The starting design is a 114-residue nanobody, modelled against a bacterial antitoxin. Nothing here was measured experimentally; the structures and the effects on binding are all computational predictions. Residues are numbered sequentially along each chain, without an antibody numbering scheme.

Target sequence: MDVEIKKYLFDIQESIDSIQKYLGDKRDFKSYMGDKMLRRAVEREFEIIGEAMSRIEKLDSSIEITSKRQIISMRNRVIHGYDKIDNEIIWGTIVRHLPTLKLQIDNLLD

Starting nanobody sequence: QVQLVETGGGLVQPGGSLRLSCTASGFTFSDVATTWYRQAPGKQRELVAVIEPGDGKTNYTDSVRGRFTISRDNTKNMVYLQMNSLKPEDTAVYYCNVWISDSWGQGTQVTVSS

Modelled complex:
Amino acid sequence: MDVEIKKYLFDIQESIDSIQKYLGDKRDFKSYMGDKMLRRAVEREFEIIGEAMSRIEKLDSSIEITSKRQIISMRNRVIHGYDKIDNEIIWGTIVRHLPTLKLQIDNLLD
Amino acid sequence: QVQLVETGGGLVQPGGSLRLSCTASGFTFSDVATTWYRQAPGKQRELVAVIEPGDGKTNYTDSVRGRFTISRDNTKNMVYLQMNSLKPEDTAVYYCNVWISDSWGQGTQVTVSS
Repeated sequence: MDVEIKKYLFDIQESIDSIQKYLGDKRDFKSYMGDKMLRRAVEREFEIIGEAMSRIEKLDSSIEITSKRQIISMRNRVIHGYDKIDNEIIWGTIVRHLPTLKLQIDNLLD
Repeated sequence: QVQLVETGGGLVQPGGSLRLSCTASGFTFSDVATTWYRQAPGKQRELVAVIEPGDGKTNYTDSVRGRFTISRDNTKNMVYLQMNSLKPEDTAVYYCNVWISDSWGQGTQVTVSS
């Protein structure tokens, strides 16, 4: 595997782990909505994840990552700020899909 | 308050099988992704299996794919890990978890030894 692709995979892994750490204790959507610092930190990590995924796609489009297009699209909305950030979509991605992404990234780096 | 309790561990010989169970209070497993982790002595906790909410798509770390099956029973609000063809390297404390909680149960010890 290309060393540059491994770097981006590692960046994704670190950002996923950071999101889990930021959520920390028992967090629900109401608590997430009430904590601006948490929301900004999570949004930044998704920007990093989406950028790294875009770079990997450009270097080797054959690497399969579930939900890649959804995460890249969400990152674009966060960066451009076209409308208000859809916190329900971010939260849904965390609780429904991020663990699968973590496992896929871990397998690729193994 | 989210609480997770793991059961079903034990001592088995190589090639044996165990079924782990995860029970929860404070949430419904069908609403969130549920994970199994394991931690061998002196090693970092590693993610082993995931089951997604809704249609229940599953994924596994490569070392257990084909041997372990994660499943969910929505009527009992339980998640399971069926472990077949167990190997000594599967020896670890196993934990279930959800990403909306940093709370970990005590785990359940799985020991694979002749």

The nanobody lies mainly along a helical stretch of the target, from W91 to N107. In CDR1, A33 forms a main-chain hydrogen bond with target V95 and rests against target P99. In CDR2, V50 covers target P99 and L103, P53 meets target R96, and E52 hydrogen-bonds to target T100, which the binder's N59 also touches. Framework L47 lies against target K102 and L103, while framework Y60, T61 and D62 hydrogen-bond to target N107. In CDR3, W99 spans target I16, Q20, L98, P99 and K102, I100 touches target W91 and V95, and D102 sits beside target G24.

Each step makes one change to the parent sequence, the best design so far, and is judged against it. Only a change predicted to improve binding is carried forward.

Computationally, the binder carrying E52Y binds far less favorably than the parent sequence. The CDR2 glutamate hydrogen-bonds to target T100, whereas the tyrosine variant cannot be placed on the target with any confidence. A bulky ring may be unable to replace the flexible carboxylate, though no reliable structure supports that inference.

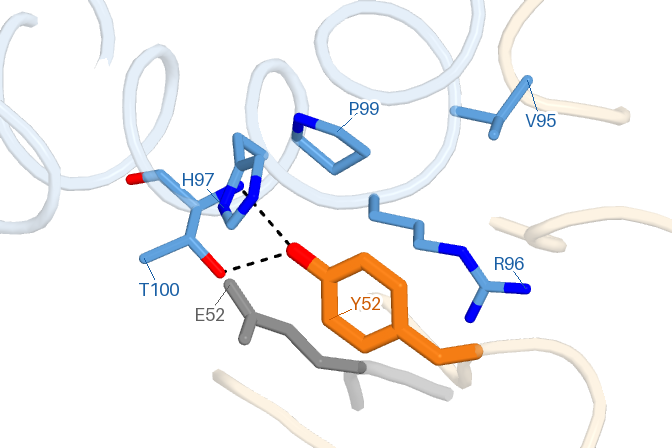
E52Y near target R96, H97 and T100, with the old side chain in gray, the new one in orange and target residues in blue. Throughout, dashed lines are the polar contacts of just the one model drawn; the text goes by what most predictions agree on, which may be fewer bonds.

The prediction is that D102N, in CDR3, strengthens binding. The asparagine keeps the aspartate's contact with target G24 and adds a hydrogen bond to target R27, while binder V32 comes to touch target V95. Removing a negative charge near target D25 plausibly suits this loop. D102N enters the parent sequence.

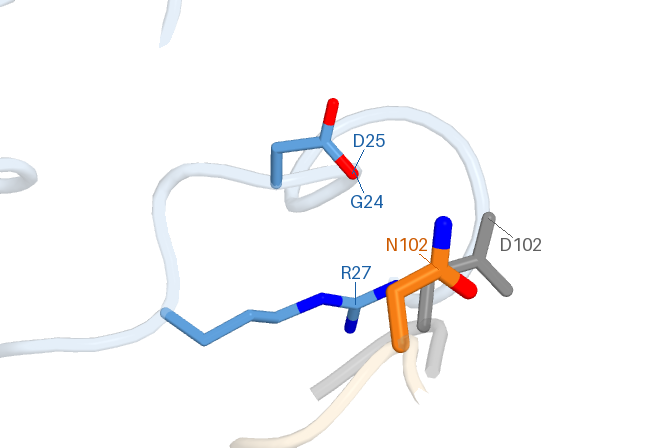
D102N beside target G24, D25 and R27.

In terms of binding, the I100L variant is predicted to be impaired. The CDR3 isoleucine lies against target R27, W91 and V95, but leucine turns to target Q20 and L23. Binder W99 gains contacts with target I94 and V95, while binder V32, T35 and V50 lose contacts along the helix. Moving the side chain's branch point seems enough to shift the fit.

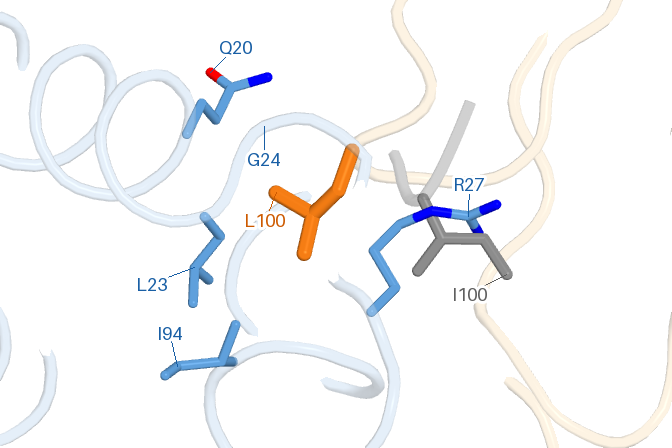
I100L with target Q20, L23, R27 and I94, the old binder overlaid on the new pose.

With I100D, the binder is computed to bind less well than the parent sequence. Aspartate hydrogen-bonds to target Q20, and its backbone to target R27, but the nonpolar contacts with target W91 and V95 disappear. Binder W99 also leaves target I16 and K102. The polar gains apparently do not make up for these losses.

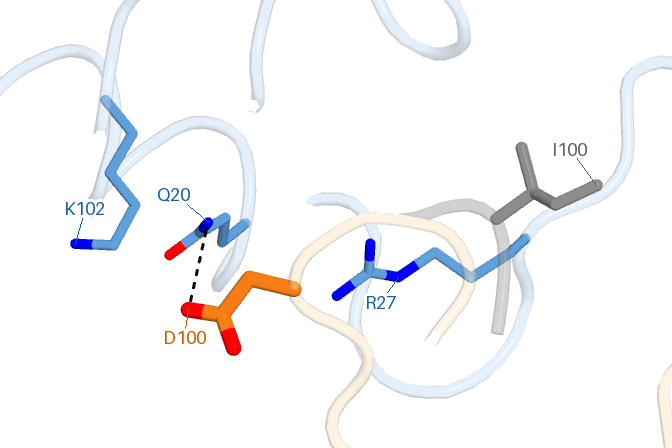
I100D with target Q20, R27 and K102, the old binder overlaid on the new pose.

A33L is expected to weaken binding severely. The CDR1 alanine fits against target R96 and P99, with its backbone bonded to that of target V95; with leucine, no dependable binding geometry emerges. Main chains this close probably leave little room for a larger side chain.

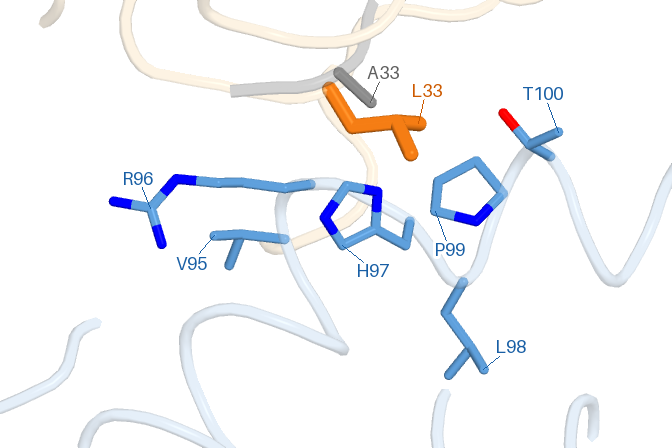
A33L overlaid on the earlier design's pose, near target V95, R96 and P99.

For A33I, predicted binding is greatly impaired. The model again fails to settle on a trustworthy complex. Isoleucine branches directly beside the backbone, and the result fits the inference that added bulk here obstructs the approach to target V95.

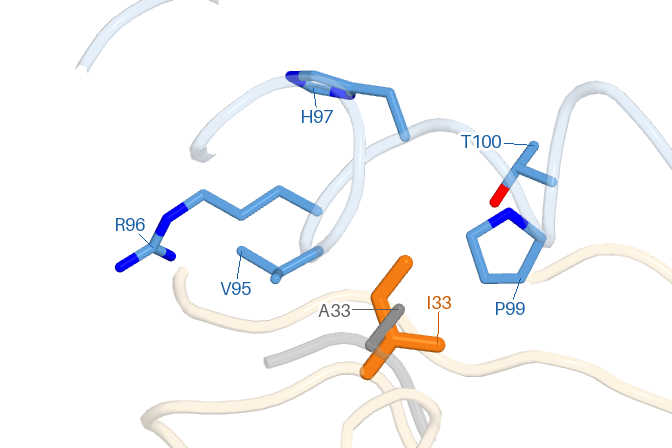
A33I near target V95, R96 and P99.

In the calculations, the binder carrying G54P compares favorably with the parent sequence. Neither glycine nor proline makes lasting contact with the target from this CDR2 position. However, binder E52 now lies closely against target H97 and T100, and binder N102 meets target D25. Proline restricts the backbone, so it may hold CDR2 in a shape that presents E52 well. G54P joins D102N in the parent sequence.

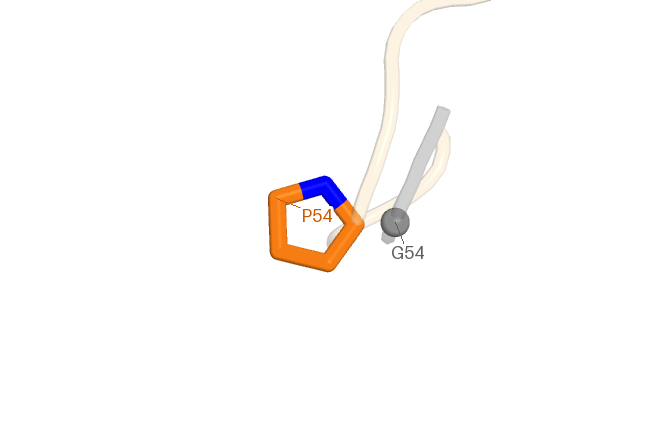
G54P, with no target residue near enough to be drawn.

Applied to this new parent sequence, I100L is predicted to weaken binding. Here leucine touches target V95 just as isoleucine does, but binder V50 and E52 both lose close contact with target T100. The local contacts do not explain the result, although the shape of this CDR3 side chain may affect how the whole nanobody sits.

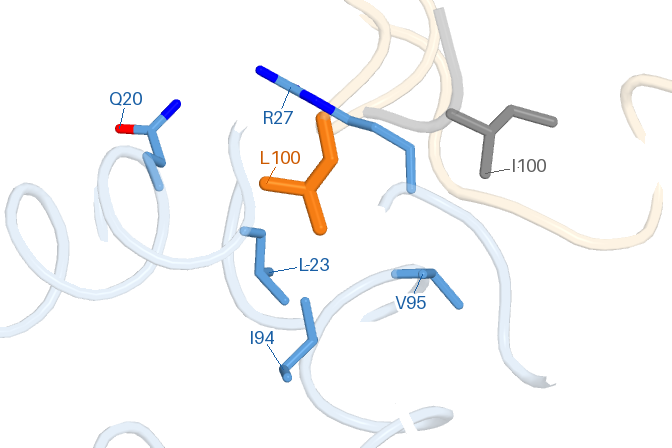
I100L with target L23, R27, I94 and V95, the old binder overlaid on the new pose.

The V50N variant is essentially unchanged in predicted binding. The CDR2 valine touches target P99, T100 and L103; asparagine gives up the first but hydrogen-bonds to target T100. Binder N59 gains a hydrogen bond to target Q104, and the framework bonds to target N107 rearrange. Gains and losses appear to cancel, and valine stays.

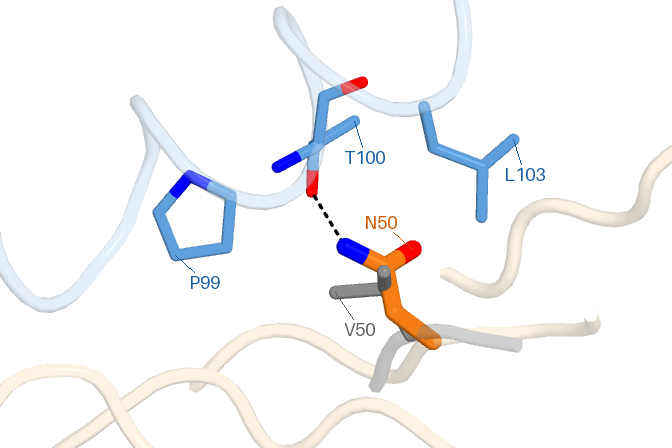
V50N against target P99, T100 and L103.

Computed binding for A33S is less favorable than for the parent sequence. Serine preserves the alanine's contacts and adds a hydrogen bond to the backbone of target R96. Yet binder D31 loses its backbone bond to that arginine, and binder T35 and E52 loosen from target P99 and T100, respectively. Even a hydroxyl seems to disturb this tight spot, though less than the larger side chains do.

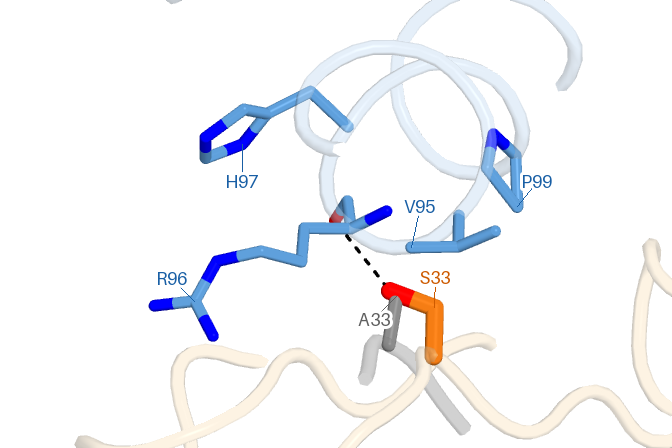
A33S against target V95, R96 and P99.

The model suggests that E52L weakens binding. Leucine cannot make the glutamate's hydrogen bonds to target H97 and T100, and rests on target P99 instead. New contacts form elsewhere, including one from binder Y37 to target Q20, but the main-chain bond between binder A33 and target V95 is lost. Together with the tyrosine result, this suggests that the carboxylate helps position the nanobody on the helix.

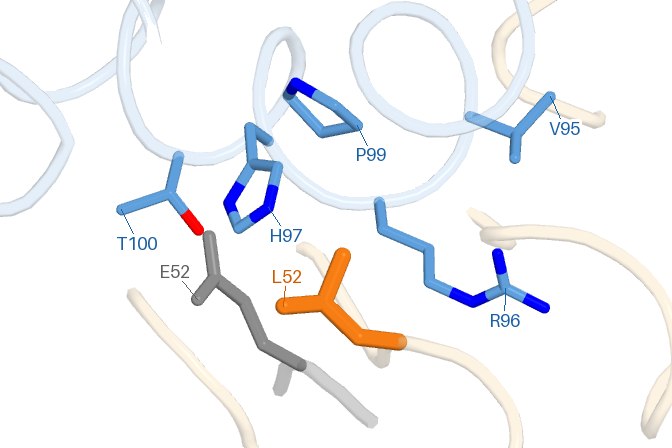
E52L near target H97, P99 and T100.

As for P53E, binding is predicted to be impaired. The CDR2 proline rests against target R96, whereas glutamate only grazes target R96 and H97, and binder E52 loses close contact with the histidine. No salt bridge forms despite the opposite charges, and the loop probably misses the proline's rigidity.

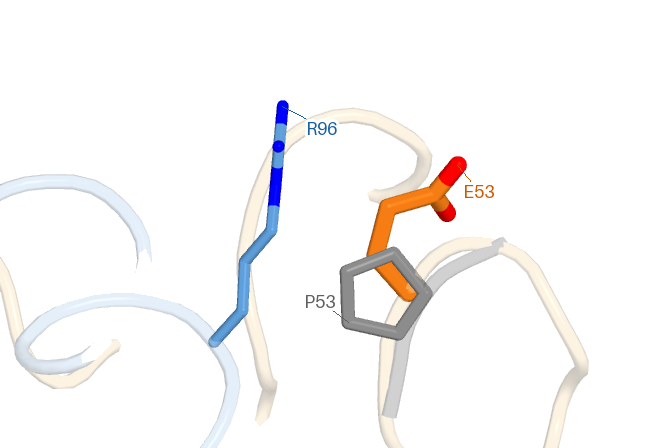
P53E beside target R96.

Computationally, V50I leaves the binder far behind the parent sequence. Isoleucine touches the same target residues as valine, P99, T100 and L103, but binder D31, T35 and L47 lose contacts with target R96, P99 and L103, respectively. Since the more compact asparagine is tolerated, the added nonpolar bulk may prop the surfaces apart, though the contacts hardly account for so large an effect.

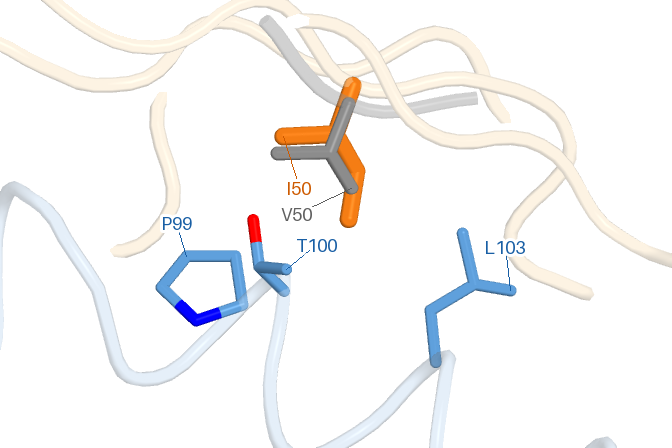
V50I against target P99, T100 and L103.

D31S, in CDR1, is expected to leave binding about the same. The aspartate's backbone hydrogen-bonds to target R96, which the serine only brushes, and binder E52 sits less closely on target T100. Neither loss seems decisive by itself, nor does the charge at this position. The parent sequence keeps D31.

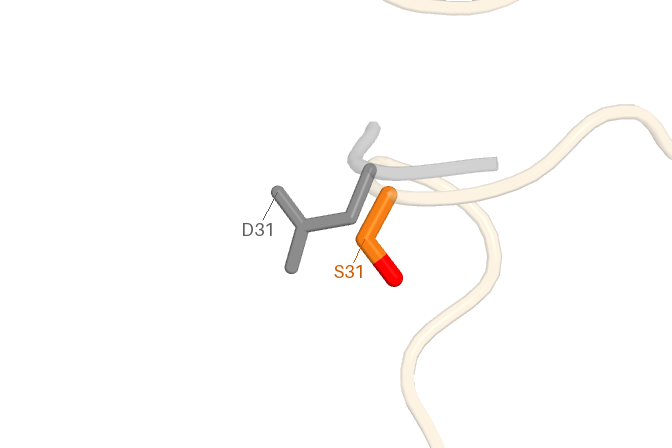
D31S, with no target residue within drawing range.

The P53W variant is impaired in its modelled binding. Tryptophan keeps the contact with target R96, and binder I100 gains one with target R27. However, binder E52 eases away from target H97 and T100, and binder D31 loses its bond to target R96. Covering the arginine is apparently not enough without the proline's hold on the loop.

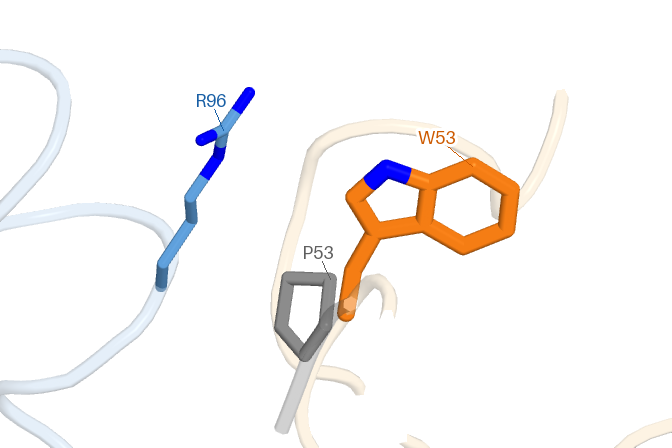
P53W beside target R96.

The binder carrying P53D is calculated to bind less favorably than the parent sequence. Aspartate scarcely reaches target R96, and binder E52 again loosens from target H97 and T100. Every replacement tried here disturbs the neighboring glutamate, which supports a structural role for the proline.

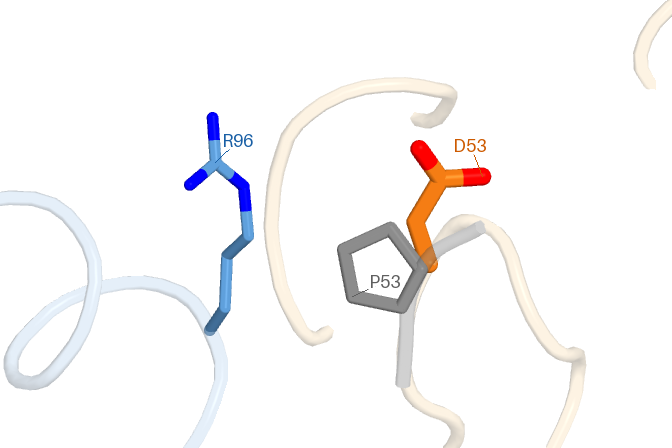
P53D beside target R96.

The prediction for N102Y is that binding stays much as it is. Asparagine now touches target D25; tyrosine does too and adds target G24, while binder T35 loses target P99. Two very different neutral residues thus perform alike, suggesting that the earlier gain owes more to removing the aspartate's charge than to a particular hydrogen bond. Asparagine is retained.

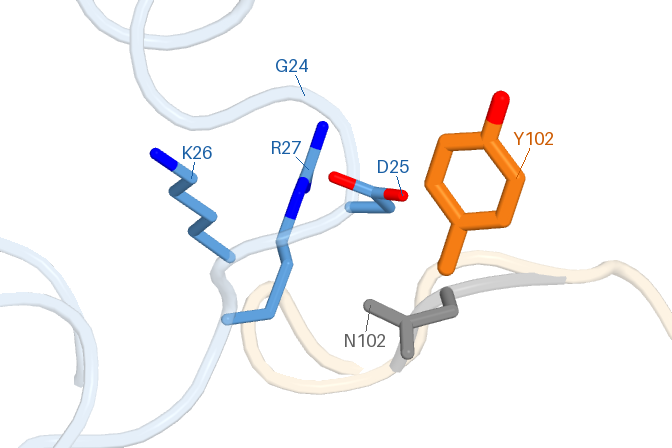
N102Y beside target G24, D25, K26 and R27.

With W99D, predicted binding is impaired. The CDR3 tryptophan lies across target I16, Q20, L98 and P99, with its backbone bonded to target R27. Aspartate trades these contacts for a salt bridge to that arginine, and binder I100 moves from target V95 to target Q20 and L98. The ion pair seems poor compensation for taking a nonpolar side chain off the helix.

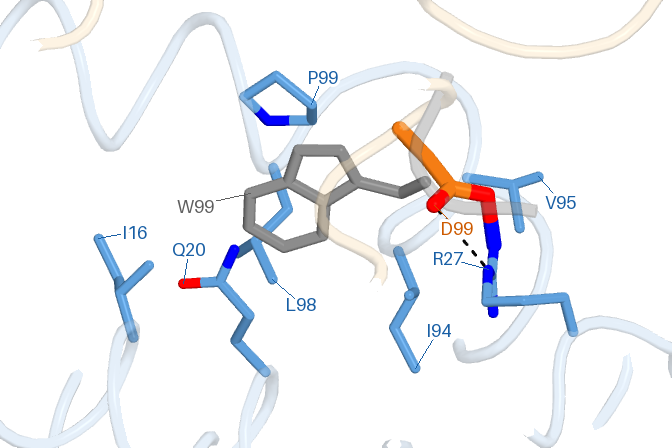
W99D among target Q20, R27, V95, L98 and P99.

Computationally, the binder carrying W99V binds more favorably than the parent sequence. Valine gives up target I16, Q20 and L98, but keeps the backbone bond to target R27 and sits against target V95 and P99. Binder I100 leaves target V95, and binder D31 loses its bond to target R96. Set beside the aspartate result, this suggests that the position needs nonpolar character but not a large ring. W99V is carried forward.

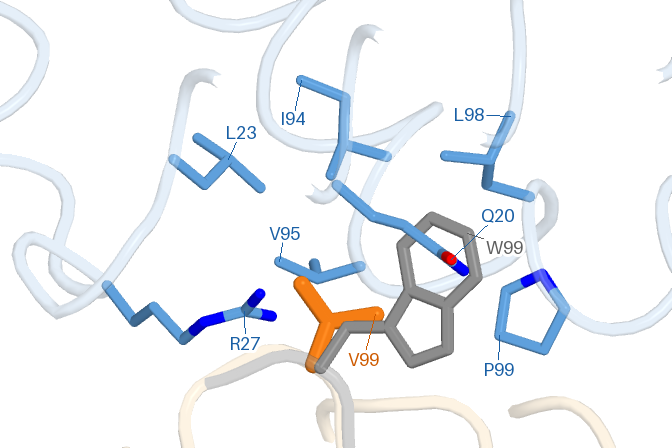
W99V among target R27, I94, V95, L98 and P99.

The best design overall combines G54P, W99V and D102N. It is predicted to bind far better than the starting design, and its interface is modelled with confidence.

Final nanobody sequence: QVQLVETGGGLVQPGGSLRLSCTASGFTFSDVATTWYRQAPGKQRELVAVIEPPDGKTNYTDSVRGRFTISRDNTKNMVYLQMNSLKPEDTAVYYCNVVISNSWGQGTQVTVSS

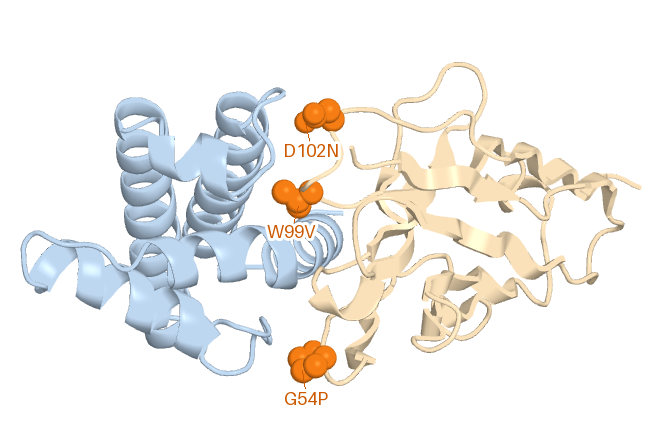
The whole final complex, with the target in pale blue, the binder in pale orange and the side chains that differ from the start as orange spheres.

The predictions favor a binder that lies close along the target helix from V95 to N107. At its center, binder position 33 is best as alanine, with its backbone bonded to target V95; both bulk and a hydroxyl are disfavored. Binder position 50, over target T100 and L103, accepts valine or asparagine but not isoleucine. Binder position 52 favors a glutamate that hydrogen-bonds to target H97 and T100, apparently supported by prolines at binder positions 53 and 54. Framework L47 and residues 60 to 62 complete the interface at target K102, L103 and N107, although no step tests them.

In CDR3, the predictions favor a compact nonpolar residue at position 99, against target V95 and P99, and a neutral one at position 102, beside target D25. Isoleucine is preferred at binder position 100, although it makes no steady contact in the final model. They argue against crowding the helix, replacing binder P53, and exchanging nonpolar CDR3 residues for aspartate, even when a new hydrogen bond or salt bridge results.